Substitutions in a minibinder against a Xanthobacter DUF3168 domain-containing protein

The binder covered one face of a helix near the N-terminus of the target, a DUF3168 domain-containing protein from Xanthobacter, along with neighbouring loops and a stretch of strand. This surface mixed small alanine side chains with charged and polar groups. Every structure and outcome described here was computed, and none was measured.

Target sequence: MSARPEATIVDLLSAKLAALVFSPAIPIAWPHVPFTPPASPRLWLEAWPMFNTTGNLFLGNGDPSLHLGIMQVTVVSPLGEGATPALGIAEQVAAHFAKGTRLQSEDVDLRIYEKPSISTPFKDEGDLRTAVSIRWRVVI

Starting binder, 90 residues: SEKELEEMVDSGLASLPTMVKYILKKFIDKEGEPGPLSFKIAKRILSLFTDEELLFNFFKNQAAVNGYDLSDEEIKEFIEELKEFVKKNQ

Computed backbone of the complex, before any changes:
Amino acid sequence: MSARPEATIVDLLSAKLAALVFSPAIPIAWPHVPFTPPASPRLWLEAWPMFNTTGNLFLGNGDPSLHLGIMQVTVVSPLGEGATPALGIAEQVAAHFAKGTRLQSEDVDLRIYEKPSISTPFKDEGDLRTAVSIRWRVVI
Amino acid sequence: SEKELEEMVDSGLASLPTMVKYILKKFIDKEGEPGPLSFKIAKRILSLFTDEELLFNFFKNQAAVNGYDLSDEEIKEFIEELKEFVKKNQ
Repeated sequence: MSARPEATIVDLLSAKLAALVFSPAIPIAWPHVPFTPPASPRLWLEAWPMFNTTGNLFLGNGDPSLHLGIMQVTVVSPLGEGATPALGIAEQVAAHFAKGTRLQSEDVDLRIYEKPSISTPFKDEGDLRTAVSIRWRVVI
Repeated sequence: SEKELEEMVDSGLASLPTMVKYILKKFIDKEGEPGPLSFKIAKRILSLFTDEELLFNFFKNQAAVNGYDLSDEEIKEFIEELKEFVKKNQ
């Protein structure tokens, strides 16, 4: 069993997201890391890994545990350009984490078990926000 | 400081952006000799990838974000140097 499964999960998801190529590059705001929003263009991603309930697959001691969670990636984009550019970016994020994606490090074997979902874009505090919800699971 | 970073790496509290910035300074900027901390960080980052294309894209993006202007060949050379360093220090 990994001594640091939650940190490894975050690192795997973060490394995968940071390997997504955009031209020009789109900055990523990581949780609890200082970030200055860009001004031109006013466009960035926000990554929020979230942990859910840990469950046991079997009753025996030493049997695998199921860790479930979500990484929400929010596309933050300019108002006034319509929803299509933001949805295009969100679709690329979703495709990068397509159902069946497998990420591995140490004892962690992470799977994306559902097609990521994309929210309807909405206005918040002067920006357009479009959320991509990426459901992952890890059996340890 | 390097000591603080090492403590964070050992405890699993070092963020991926911080570890990447350190490794770029050591291997691109040649900021001192790579040592035990460099090995821990390099091994950790490389362990996150089983796909060479993703590893290349990751470092290409990270170099750009950190203000390095590196060609694709320079990125490939950096990755090979990093892998060789990890192999030699196992």

Each trial made substitutions in the binder and was compared with the incumbent, the best design up to that point.

Trial 1. F49→A + F58→L was expected to hurt binding severely. Binder F49, in the loop after helix 3, had rested on target A15, while F58 in helix 4 covered target A15, A18 and A19. With both rings removed, the binder could not be placed reliably. Alanines offer little relief and may need bulky partners to bury them, although the paired change left each ring's share unknown.

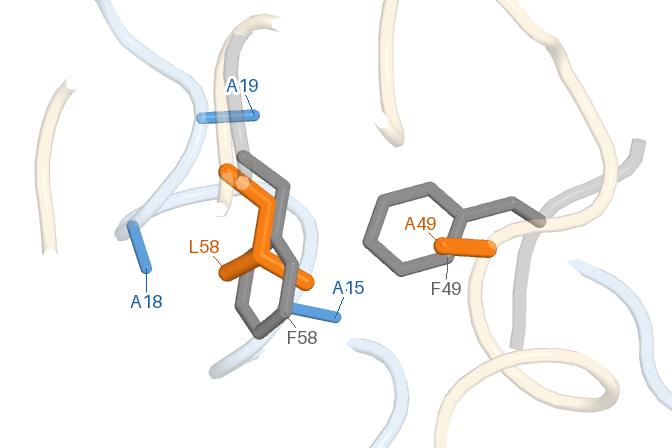
F49→A + F58→L near target A15, A18 and A19, with old side chains in gray, new ones in orange and target residues in blue. In every panel, a dashed line is a polar contact in that particular model; a bond that most other predictions lack is treated as absent in the text.

Trial 2. L48→W was expected to hurt. Leucine in binder helix 3 had fitted against target D11, L12 and A15, and tryptophan reached only D11 and A15. Binder S47 also lost its hydrogen bonds to target S105, and binder L16 left target A15, suggesting that the large indole displaced its neighbours.

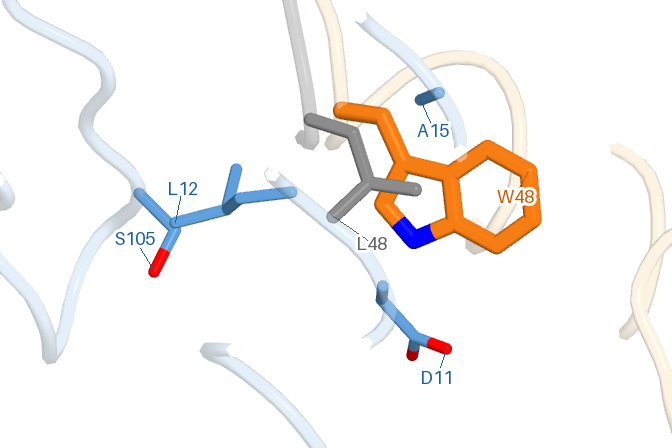
L48→W with target D11, L12, A15 and S105.

Trial 3. For F49→V + F58→L, the expected harm was large. The phenylalanine contacts with target A15, A18 and A19 again gave way to an uncertain binding mode. Valine offered more nonpolar surface than alanine without rescuing the design, but F58→L was present both times and could have contributed to either loss.

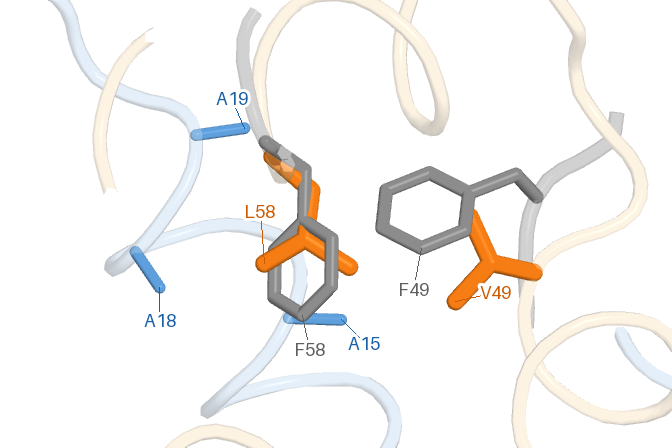
F49→V + F58→L beside target A15, A18 and A19.

Trial 4. N61→V was also expected to hurt. The asparagine in binder helix 4 had hydrogen-bonded to the backbone of target A18 and L20, where the target helix ended. Valine, which has no polar side-chain group, leaned on target V21 instead. Binder L54 gained contact with target K16, and binder R44 moved away from the like charge of target R4, but these changes apparently did not repay the lost bonding.

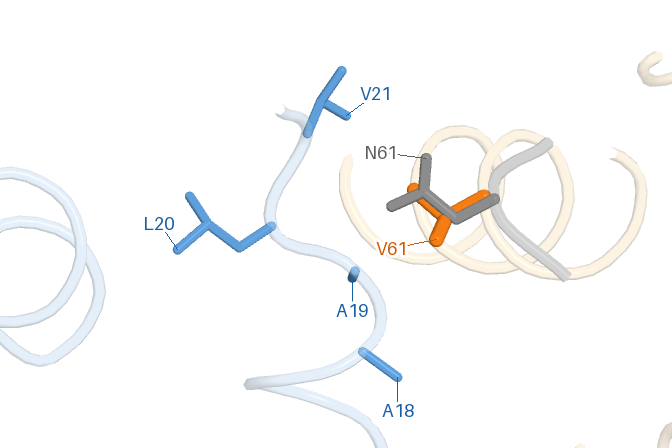
N61→V with target A18, A19, L20 and V21.

Trial 5. A14→S + L54→D was expected to help, and the design became the incumbent. Binder position 14, in a loop, had no persistent target contact as either residue. In helix 4, D54 kept the leucine's contact with target A19 and added a salt bridge to target K16. That charge pairing was the likelier source of the gain, though neither substitution was tested alone.

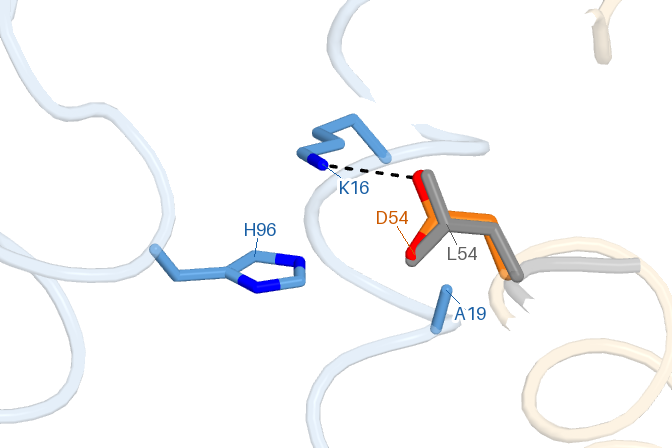
L54→D beside target K16, A19 and H96.

Trial 6. D54→E was expected to make little difference, so aspartate stayed. The longer glutamate preserved the salt bridge and lay against target K16, while giving up target A19. The position seemed to accept either length of acidic side chain.

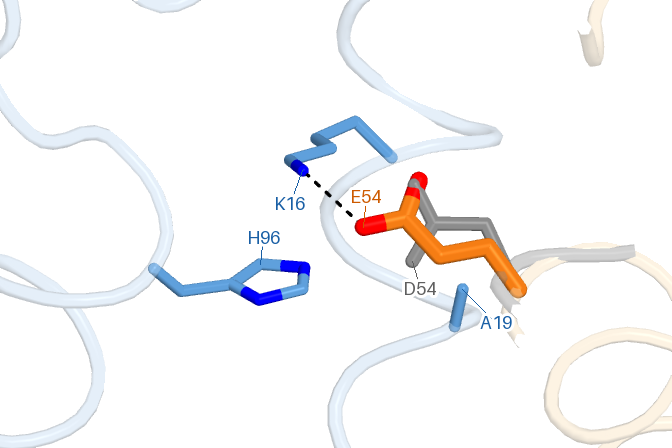
D54→E with target K16, A19 and H96.

Trial 7. L16→F + Q62→L left expected binding about level and was not carried forward. In binder helix 2, phenylalanine retained the leucine's contacts with target S14 and A15 and extended to D11. Binder position 62 only grazed target A18 before and after. The extra reach of the ring brought no evident benefit in this pair.

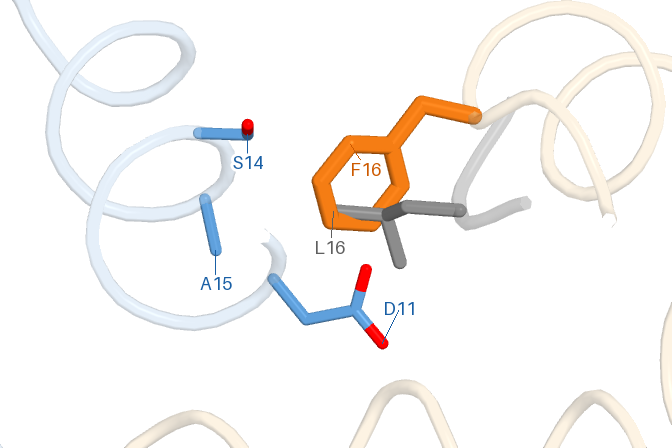
L16→F against target D11, S14 and A15.

Trial 8. R44→A + F49→E was expected to hurt badly. In the incumbent, R44 of binder helix 3 formed a salt bridge with target D11, and binder F49 covered target A15. The variant had no dependable docked arrangement. Either removing the charge pair or setting a carboxylate against a nonpolar patch could have been costly, and the trial did not separate them.

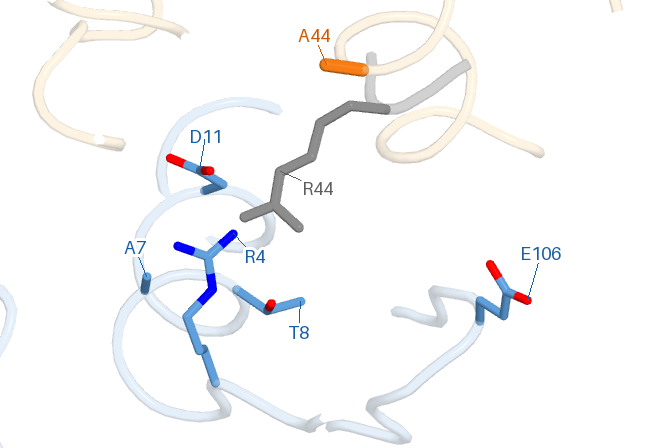
R44→A among target R4, A7, T8, D11 and E106.

Trial 9. P17→F was expected to help and gave a new incumbent, which also carried A14→S + L54→D. Proline in binder helix 2 had touched target W30. Phenylalanine kept that contact and reached target S14 as well. An aromatic ring suits the broad face of a tryptophan, and the gain plausibly came from burying more surface there.

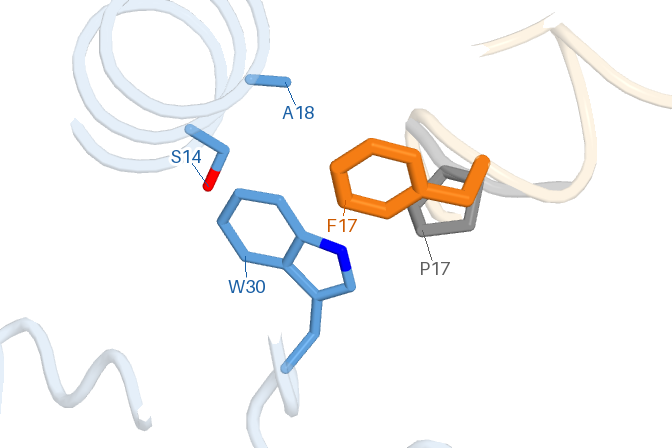
P17→F with target S14, A18 and W30.

Trial 10. A large loss of binding was expected from L48→K + F49→I. The original binder residues had together covered target D11, L12 and A15, whereas the variant's position on the target was unresolved. Lysine might in principle have paired with D11, but it brought a charge to a spot beside nonpolar L12 and A15. The simultaneous loss of the F49 ring prevented assigning the damage to either change.

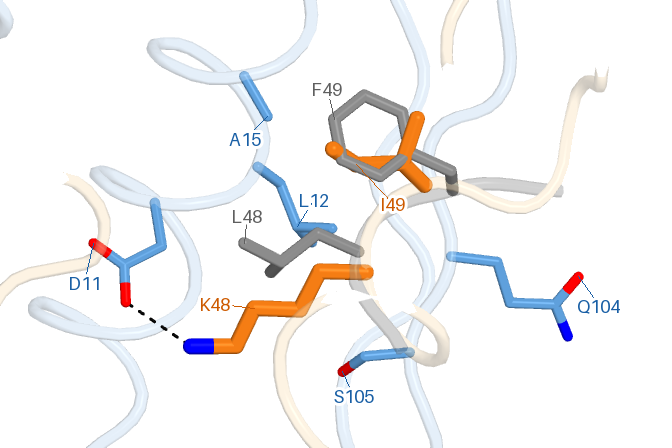
L48→K + F49→I near target D11, L12, A15, Q104 and S105.

Trial 11. T50→N was expected neither to help nor to hurt appreciably, and the incumbent stood. Threonine in the binder loop had only brushed target Q104, and asparagine settled against it more fully. Closer contact with this polar strand residue apparently added little.

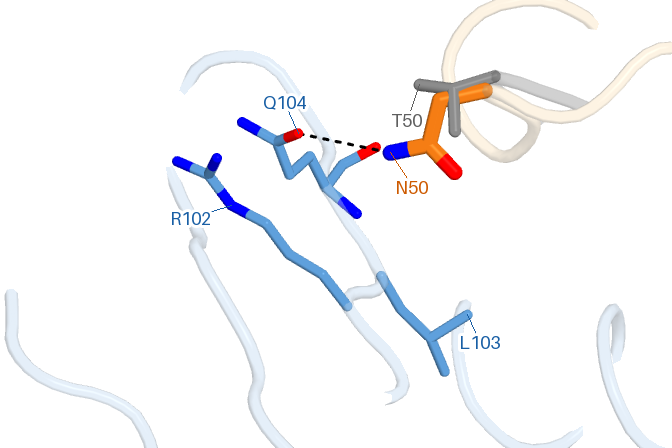
T50→N beside target R102, L103 and Q104.

Trial 12. F49→T + D54→E was expected to hurt greatly. The small, polar threonine lost the phenylalanine's hold on target A15 and found no lasting replacement, while binder E54 kept the salt bridge to target K16. Because D54→E alone had been neutral in trial 6, albeit before P17→F, this result pointed most directly to a need for F49.

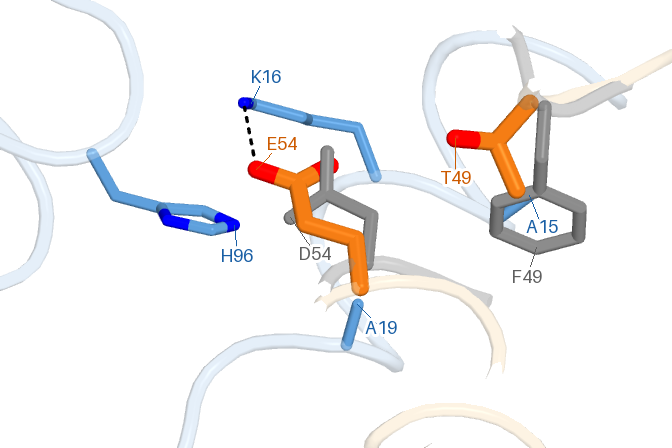
F49→T + D54→E with target A15, K16, A19 and H96.

Trial 13. F17→G was expected to hurt. Without a side chain, binder position 17 no longer held either target S14 or W30. This agreed with the packing explanation for trial 9, although glycine may also have loosened helix 2.

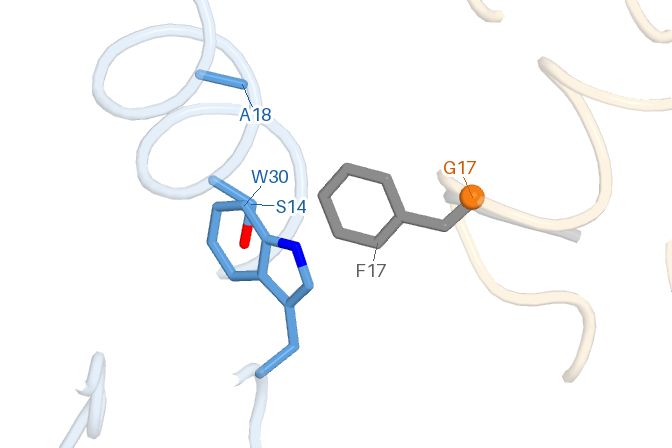
F17→G near target S14, A18 and W30.

Trial 14. Expected binding was essentially unchanged by F27→Y + D29→S, and the pair was not kept. Both positions lay in binder helix 2 and made no sustained contact with the target before or after, which probably accounted for the lack of effect.

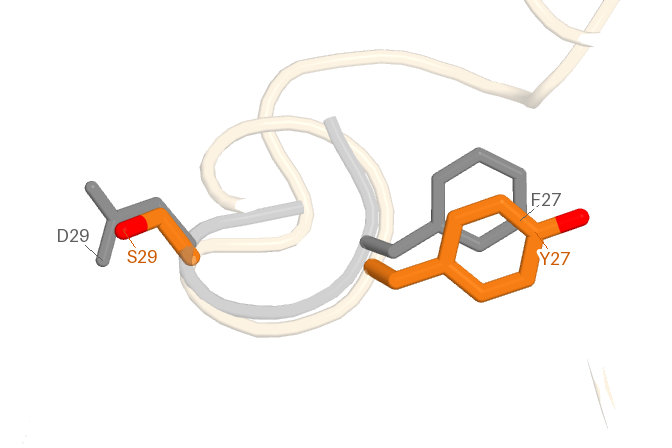
F27→Y + D29→S, with no target residue close enough to be drawn.

Trial 15. D54→W was expected to hurt. Tryptophan lay against target K16 and L103, but the aspartate's salt bridge to K16 and its contact with target A19 were gone. Taken with the tolerated glutamate, this suggested that negative charge served binder position 54 better than a large nonpolar surface.

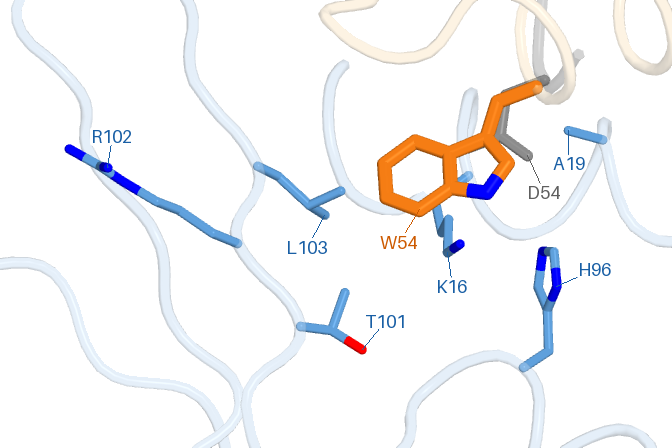
D54→W among target K16, A19, H96 and L103.

Trial 16. L16→Y was expected to hurt by a wide margin. Tyrosine kept target S14 but left A15 for A18 and W30, and the adjacent binder F17 lost its own contact with target S14. Phenylalanine had been tolerated at binder position 16 in trial 7, when position 17 was still proline, so ring size alone was an incomplete explanation. The hydroxyl, or crowding with F17, may have been responsible.

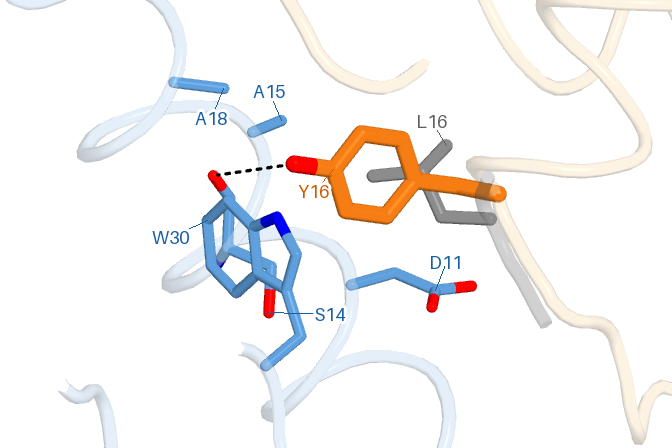
L16→Y with target D11, S14, A15, A18 and W30.

Trial 17. S47→G + Q62→Y was expected to hurt. Serine in binder helix 3 had hydrogen-bonded to target S105, with both backbone and side-chain interactions, whereas glycine only skimmed target Q104 and S105. Binder L48 also slipped off target A15, and Y62 lost the glutamine's marginal contact with target A18. The broken hydrogen bonds seemed the more probable cause, though they were not isolated.

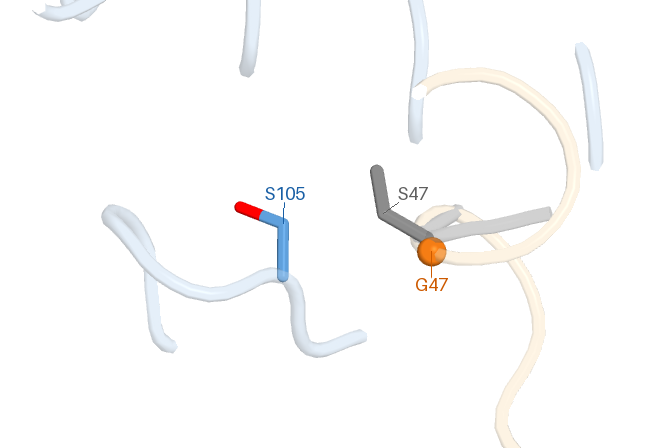
S47→G beside target S105.

Trial 18. The expectation for S47→H + D54→Q was likewise that it would hurt. Histidine replaced the hydrogen bonds to target S105 with glancing contact at Q104 and S105. Neutral glutamine stayed on target A19 but could not form the salt bridge to K16, and binder R44 lost its salt bridge to target D11. Polar interactions thus disappeared at separate sites, and neither substitution could be singled out.

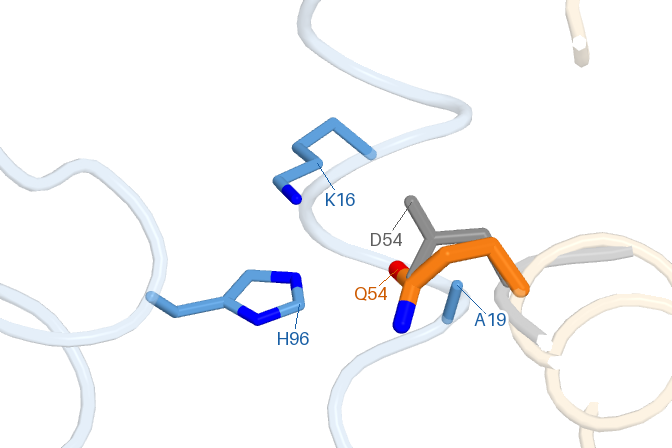
D54→Q with target K16, A19 and H96.

The best design overall was that of trial 9, which differed from the start by A14→S + P17→F + L54→D. Its interface was modelled with confidence, and it was predicted to bind far better than the starting design.

Final binder sequence: SEKELEEMVDSGLSSLFTMVKYILKKFIDKEGEPGPLSFKIAKRILSLFTDEEDLFNFFKNQAAVNGYDLSDEEIKEFIEELKEFVKKNQ

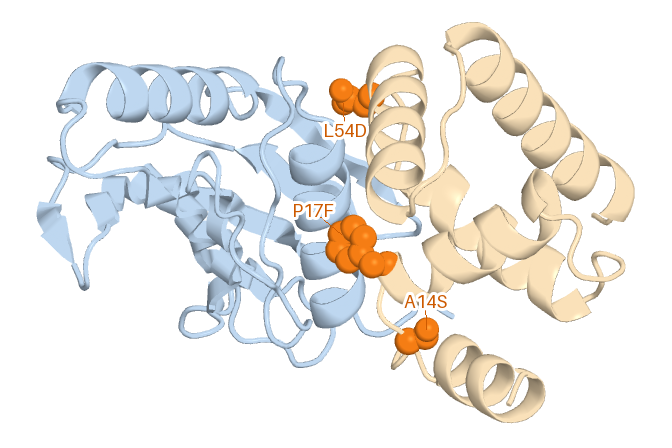
The final complex, with the target in pale blue, the binder in pale orange and the side chains that differ from the start as orange spheres.

The predictions favored a binder that buried the target's alanine-rich helix face under well-fitted nonpolar side chains. Binder L16, L48, F49 and F58 converged on target A15, with F58 extending over A18 and A19, and an aromatic residue at binder position 17 covered target S14 and W30. Every design lacking F49 fared far worse, although each carried a second substitution. F58 was only ever replaced together with F49, so its own importance remained unsettled.

Around this core, the predictions favored matched polar partners: an acid at binder position 54 for target K16, and asparagine at 61 for the backbone of target A18 and L20. They also supported keeping serine at binder position 47 for target S105 and arginine at 44 for target D11 and E106, though only on the evidence of paired substitutions. The changes to avoid were replacing F49, trading these polar interactions for nonpolar contact, stripping the side chain from position 17, and introducing tryptophan at 48 or 54 or tyrosine at 16.